# Refining a minibinder against a small CPxCG-related zinc finger protein

The target is the small CPxCG-related zinc finger protein from bacterium BMS3Bbin02.

Target sequence: MRCPYCDESGPRPEMHGHLTDDHPDKVVTETSWGRRFMELQCPECDESHRTEVKPRNTDPTFLEEHYRAIRLVAFDMFLYHWQDHHDQETKNE

Starting binder: HLIFRRVVVEDKDGREHVVEYSARGNMLLIRYDGRVFRAFLDGNAVAARDLNTGTVYLAETAKEHSSFEDYIRAALRELVIYLQQ

The predicted pose of the binder on its target:
Amino acid sequence: MRCPYCDESGPRPEMHGHLTDDHPDKVVTETSWGRRFMELQCPECDESHRTEVKPRNTDPTFLEEHYRAIRLVAFDMFLYHWQDHHDQETKNE
Amino acid sequence: HLIFRRVVVEDKDGREHVVEYSARGNMLLIRYDGRVFRAFLDGNAVAARDLNTGTVYLAETAKEHSSFEDYIRAALRELVIYLQQ
């Protein structure tokens, strides 16, 4: 599995950790009408992965304190899309 | 092949809830109350995505655990408590 943003490659669990730690800026969070969202744009197509995040604590800094956990979820969700649509390791015919 | 373990956690009212989970490292696949979550433990954070709705629930565990199993149990308890609100 290859990284969409740099030259790294490896199995899915290692790629997940790499994306989470080395590409944190790819996961964007926003607040809209008091609701919190995270968004991740696929760099190879028009697919955008946007979902609501419901923090148990309504303190505005709670998402920031746990941003790595949010990125873990976002990139895990993204890797299903990436693996299915853009990372064709075994197709060479 | 996934092997699910069954645990019982107590909510704030002392009620017992059965939760099933399968763990791979810090990732949990969770079955609870007819719902399925894919969750990650990171420090004292638990972030769980409901696979039916896509919604991500973000909670905190207690800071200290005597084992990885106790860490998972604490995270599952906090998720259950949050889902009841």

Nothing here is measured in a lab: every structure and every outcome is a computed prediction.

## Round 1: Glu64Tyr

Changing the binder by Glu64Tyr leaves it about level with the starting design in the prediction. Position 64 lies in a loop, where neither glutamate nor tyrosine keeps any contact with the target, so the added ring probably has nothing to act on. The starting binder remains the working design.

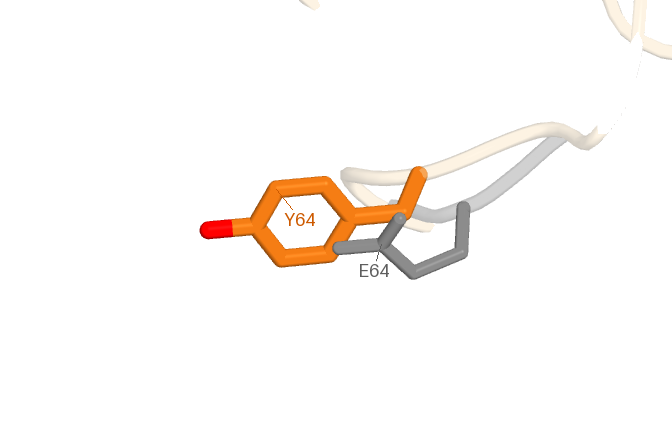
Glu64Tyr has no target residue near enough to draw; close-ups show the old side chain in gray, the new one in orange and target residues in blue. Only one of the repeated predictions is pictured each time, with dashes for its possible hydrogen bonds; the text follows the consensus of the predictions, so the two can differ.

## Round 2: Asn44Asp

Asn44Asp also comes out about even. This loop residue only grazes the target's His66, whether it ends in a neutral amide or a negative carboxylate. So marginal a contact seems indifferent to the charge, and the change is not kept.

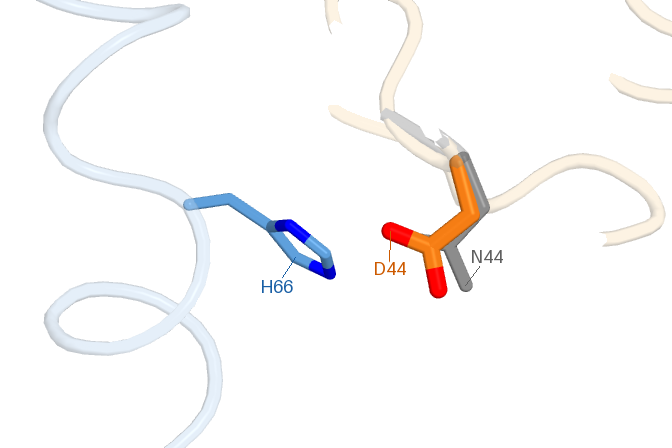
Asn44Asp beside the target's His66.

## Round 3: Lys12Met/Glu78Asp/Tyr82Met

With Lys12Met/Glu78Asp/Tyr82Met, the prediction hardly moves. All three positions lie around the target's Arg56. In a binder loop, Met12 removes a positive charge near that arginine, while on the binder's helix the shorter Asp78 preserves the salt bridge to it.

Met82 still rests against the target's Pro55 and Arg56, but gives up the tyrosine's packing on Lys54 and its hydrogen bonds to the target backbone. Gains and losses may cancel, or each may be small. The working design stays as it is.

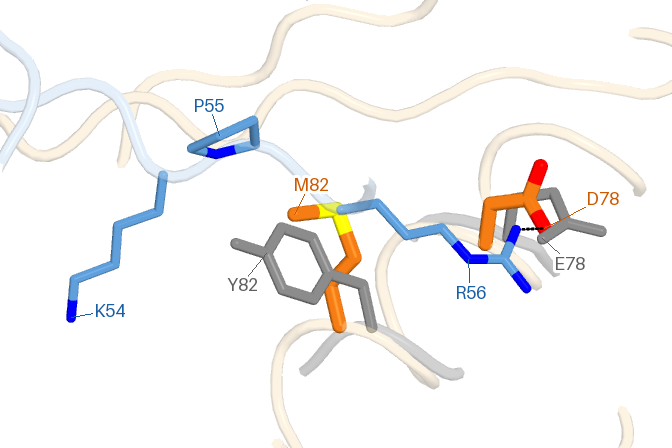
Tyr82Met and Glu78Asp with the target's Lys54, Pro55 and Arg56.

## Round 4: Phe40Gly/Asp42Val/Glu78Gly

Phe40Gly/Asp42Val/Glu78Gly comes out behind in the prediction. On the binder's fourth strand, Phe40 covers a helical patch of the target formed by His16, Leu72, Val73 and Asp76. Glycine, with no side chain, scarcely reaches this surface.

Val42 still touches the target's Arg68 but cannot form the aspartate's salt bridge, and Gly78 drops the bridge to the target's Arg56. Any of these losses could contribute, and the set is discarded.

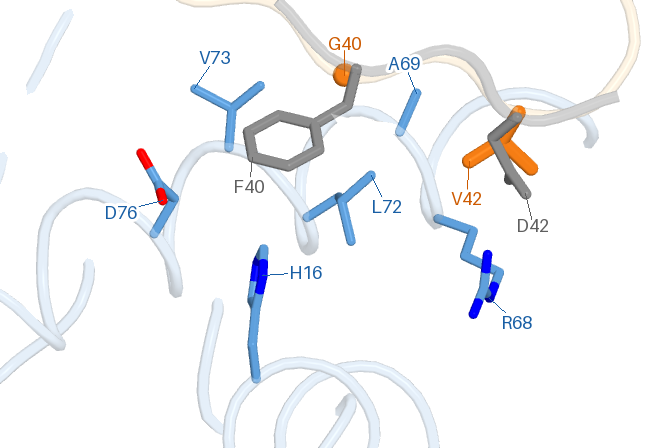
Asp42Val and Phe40Gly facing the target's His16, Arg68, Ala69, Leu72, Val73 and Asp76.

## Round 5: Ala45Leu

The single change Ala45Leu puts the binder behind the working design. Ala45, on the fifth strand, sits against the target's His66, whereas leucine reaches Phe62 and Ala69. Meanwhile, the binder's Leu58 loses its packing against the target's Phe62 and His66.

The larger side chain probably crowds a neighbor that was already well placed, showing how a new hydrophobic contact can cost existing ones. Alanine stays.

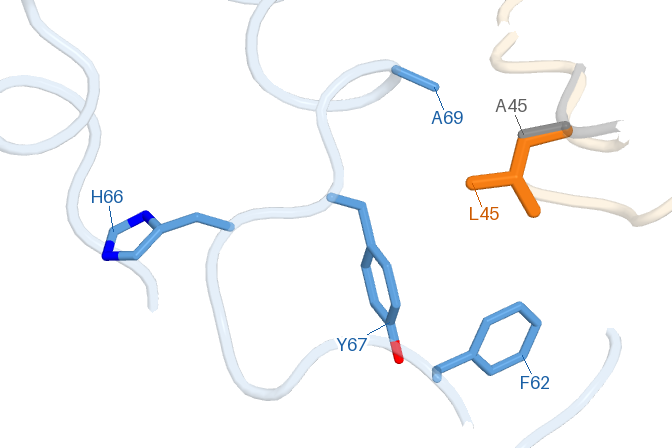
Ala45Leu among the target's Phe62, His66, Tyr67 and Ala69.

## Round 6: Phe40Met/Gly54Glu/Glu60Tyr

The prediction places Phe40Met/Gly54Glu/Glu60Tyr behind. Met40 touches the same target residues as phenylalanine, though with a flexible chain in place of a flat ring. On the sixth strand, Glu54 keeps the backbone hydrogen bond to the target's Thr51.

Farther along that strand, Glu60 lies against the target's Phe62 and His66 and hydrogen-bonds to the histidine, while Tyr60 retains only the Phe62 contact. That makes position 60 a suspect, but this round cannot separate the three changes. None is kept.

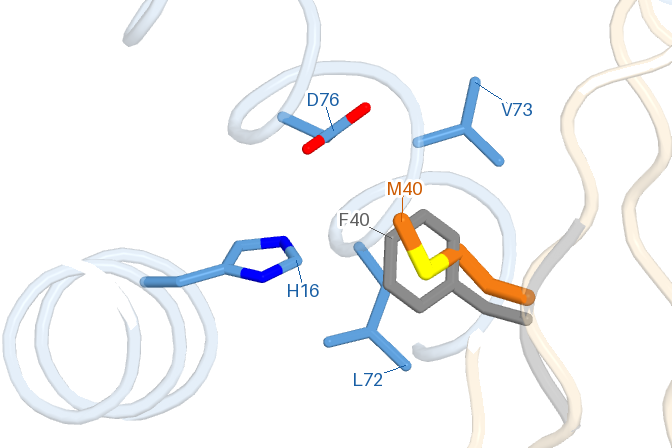
Phe40Met against the target's His16, Leu72, Val73 and Asp76.

## Round 7: Asn44Leu/Val56Asp/Gln85Gly

Together, Asn44Leu/Val56Asp/Gln85Gly come out behind. Val56, on the sixth strand, pairs its backbone with the target's Glu52 and Lys54 and sets its side chain against Val53 and Val73. Aspartate preserves the pairing and hydrogen-bonds to the target's Thr51, but loses Val73, and the binder's Gly54 loses its own bond to Thr51.

A charge among nonpolar groups sheds water with little compensation, which is a plausible cause. The loop residues at 44 and 85 at most brush the target, though their changes cannot be excluded. The working design is unchanged.

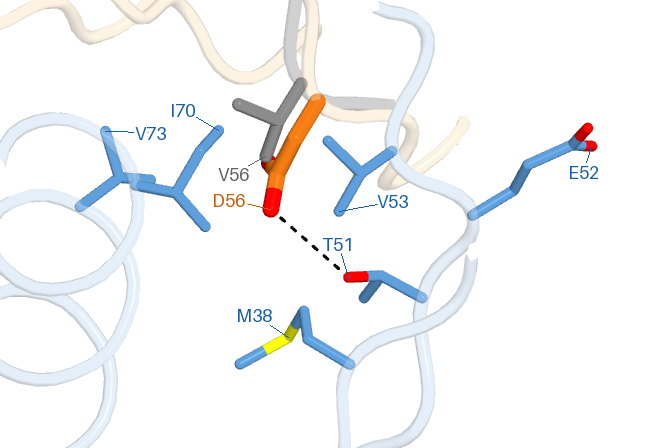
Val56Asp with the target's Met38, Thr51, Glu52, Val53, Ile70 and Val73.

## Round 8: Leu2Pro/Arg38Lys/Thr55Ile

Leu2Pro/Arg38Lys/Thr55Ile comes out ahead in the prediction. Loop position 2 has no lasting target contact before or after. On the fourth strand, Lys38 keeps the arginine's salt bridge to the target's Asp76 and hydrogen bond to Tyr80, although it no longer packs against Tyr80. It also remains near the target's like-charged Arg12. Ile55, on the sixth strand, leans on the target's Lys54 as threonine did.

These contacts do not explain the gain. Isoleucine suits strands and may better match the hydrocarbon stem of lysine, but no single change can take the credit. All three enter the working design.

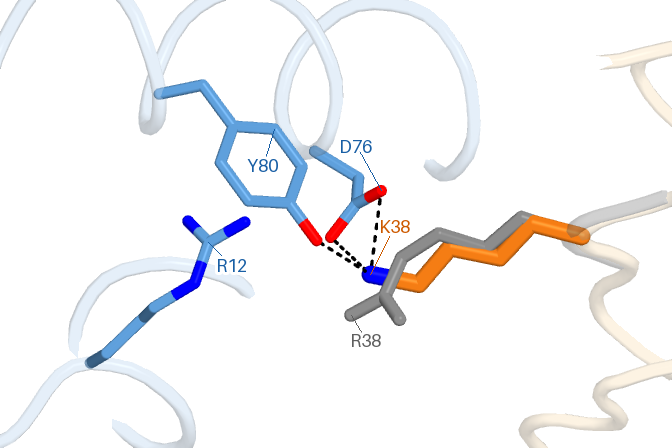
Arg38Lys near the target's Arg12, Asp76 and Tyr80.

## Round 9: Glu60Trp

Glu60Trp falls behind the new working design. Tryptophan keeps contact with the target's Phe62 and reaches Arg56 and Asn57, but gives up glutamate's packing and hydrogen bond with His66. The binder's Asn44 picks up a hydrogen bond to that histidine, apparently without making up the difference. A polar partner for His66 seems more useful here than a large ring, and Glu60 stays.

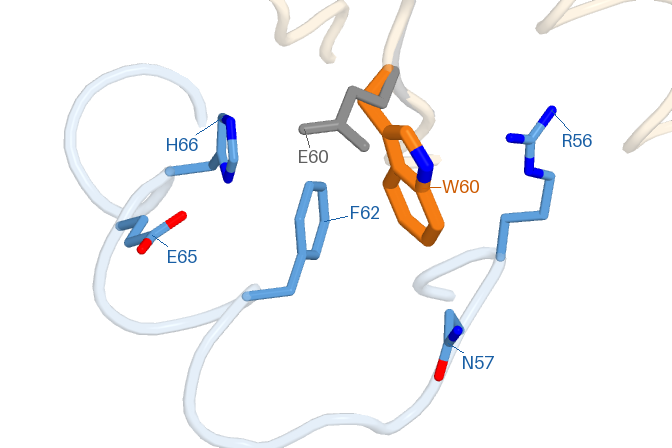
Glu60Trp with the target's Arg56, Asn57, Phe62, Glu65 and His66.

## Round 10: Phe40His/Arg49Pro/Glu60Ala

With Phe40His/Arg49Pro/Glu60Ala, the binder comes out far behind in the prediction. The more polar His40 hydrogen-bonds to the target's Asp76 but loses His16, Leu72 and Val73. On the fifth strand, Arg49 lies across the target's Val73 and Met77, while proline touches only Met77. Ala60 holds none of glutamate's contacts.

The whole binder also shifts on the target. Proline lacks a backbone NH and may distort the strand, compounding the lost packing, but each change's share is unknown. All are dropped.

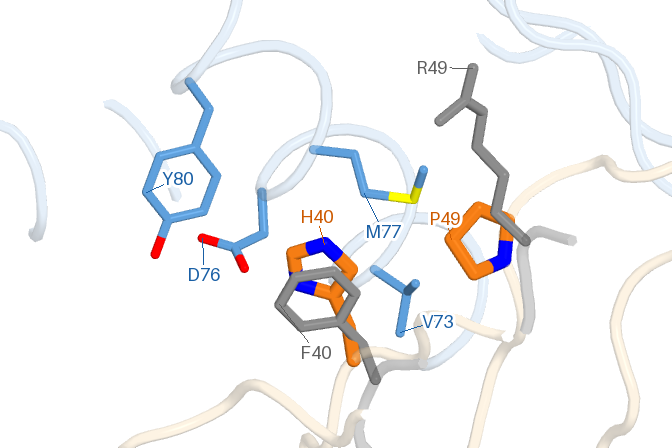
Phe40His and Arg49Pro with the target's Val73, Asp76, Met77 and Tyr80, the old binder overlaid on the new pose.

## Round 11: Tyr82Phe

Tyr82Phe moves the binder ahead in the prediction. Removing the hydroxyl from this helix residue ends its hydrogen bonds to the backbone of the target's Lys54 and Pro55, while the ring stays against Lys54, Pro55 and Arg56.

No new contact accounts for the improvement. An interface hydrogen bond replaces one to water, so the hydroxyl may have offered little while constraining the ring's position. That would fit round 3, where methionine lost the same bonds with no net cost to the set. Phe82 joins the working design.

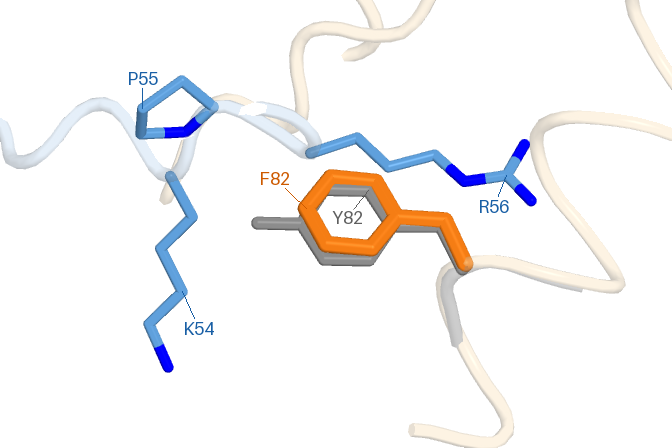
Tyr82Phe against the target's Lys54, Pro55 and Arg56.

## Round 12: Asp42Glu

Asp42Glu finishes about level with the working design. Both acids form a salt bridge with the target's Arg68 and touch Ala69 and Leu72. The site appears to have room for an extra methylene without rewarding it, so aspartate is retained.

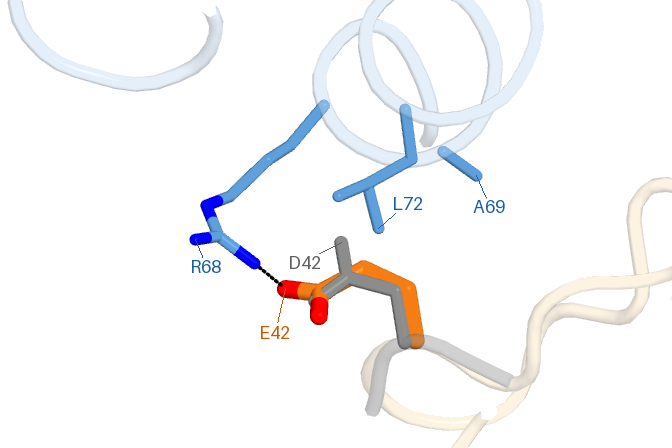
Asp42Glu beside the target's Arg68, Ala69 and Leu72.

## Round 13: Phe40Trp

For Phe40Trp, the predicted result is roughly a tie. Tryptophan covers the same target patch of His16, Leu72, Val73 and Asp76, while elsewhere the binder's Glu60 loses its packing against the target's His66. Either large aromatic seems sufficient for this surface. Phe40 stays.

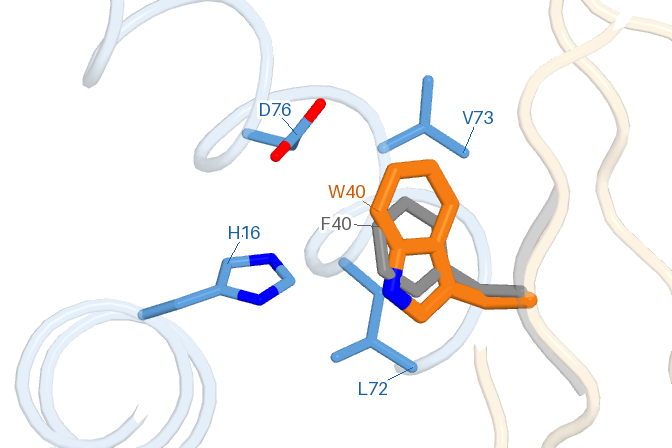
Phe40Trp over the target's His16, Leu72, Val73 and Asp76.

## Round 14: Ile81Glu

Ile81Glu comes out neither ahead nor behind. On the binder's helix, isoleucine rests against the target's Arg56, and glutamate trades that packing for a salt bridge. Because the binder's Glu78 already pairs with this arginine, another acid may add little. The change is not carried forward.

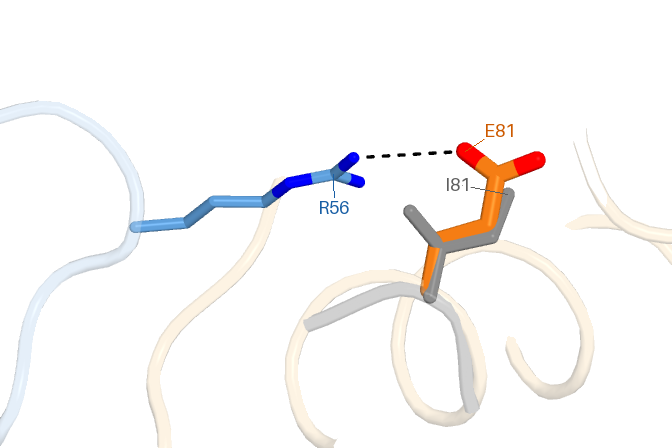
Ile81Glu next to the target's Arg56.

## Round 15: Ala45Ser

Ala45Ser leaves the prediction essentially unchanged. Serine keeps alanine's contact with the target's His66 and adds a hydrogen bond to it, but the binder's Glu60 loses its own bond to that histidine. One partner seems simply to replace another. Unlike leucine, serine appears small enough to fit, though the working design keeps alanine.

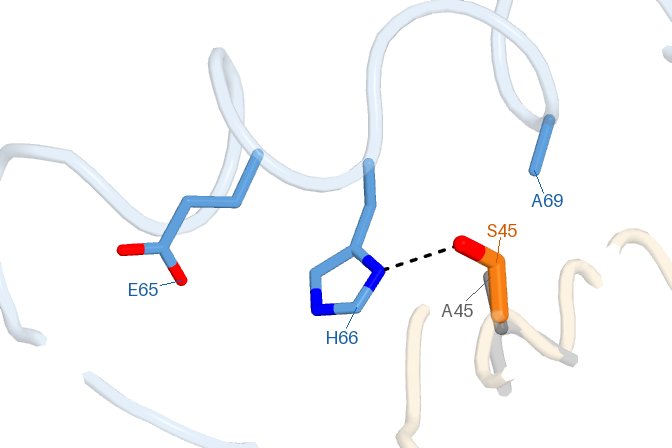
Ala45Ser with the target's Glu65, His66 and Ala69.

## Round 16: Glu60Gly

Glu60Gly comes out behind in the prediction. Glycine only skims the target's Phe62 and His66, and the hydrogen bond is gone. Removing a negative charge near the target's Glu65 might look helpful, but glutamate's contacts apparently outweigh any repulsion. Every replacement tried at position 60 loses the His66 bond and trails, tryptophan and glycine on their own. Glu60 is kept.

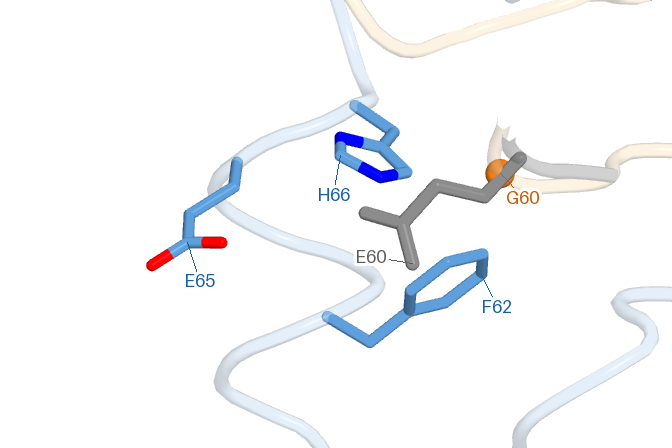
Glu60Gly near the target's Phe62, Glu65 and His66.

## The resulting design

The best design carries Leu2Pro/Arg38Lys/Thr55Ile/Tyr82Phe and comes out far ahead of the starting binder, with a confidently predicted interface.

Final binder: HPIFRRVVVEDKDGREHVVEYSARGNMLLIRYDGRVFKAFLDGNAVAARDLNTGIVYLAETAKEHSSFEDYIRAALRELVIFLQQ

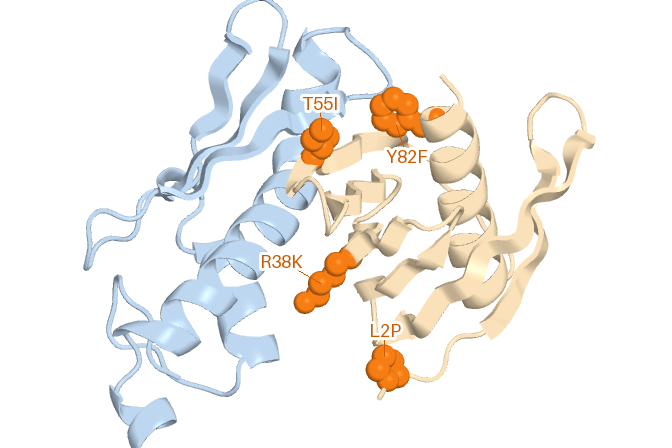
The final complex, with the target in pale blue, the binder in pale orange and side chains that differ from the start as orange spheres.

## What this target wants from a binder

The favored models pair the binder's sixth strand with the target backbone from Thr51 to Arg56, with nonpolar side chains at binder positions 56 and 58. Against the target's helices, they place phenylalanine or tryptophan at 40, flanked by a positive residue at 38 for the target's Asp76 and an acid at 42 for its Arg68. The binder's long Arg49 covers the target's Val73 and Met77.

Single changes give the firmest guidance. Near the target's His66, the predictions favor glutamate at binder position 60 and a small residue at 45. Near the target's Arg56, they prefer phenylalanine to tyrosine at 82, and gain nothing from adding an acid at 81 to the one at 78.

The predictions argue against bulk at 45 and against replacing Glu60. Less certainly, since these changes come only in combinations, they disfavor glycine, methionine or histidine at 40, removal of the acids at 42 and 78, proline at 49 and aspartate at 56.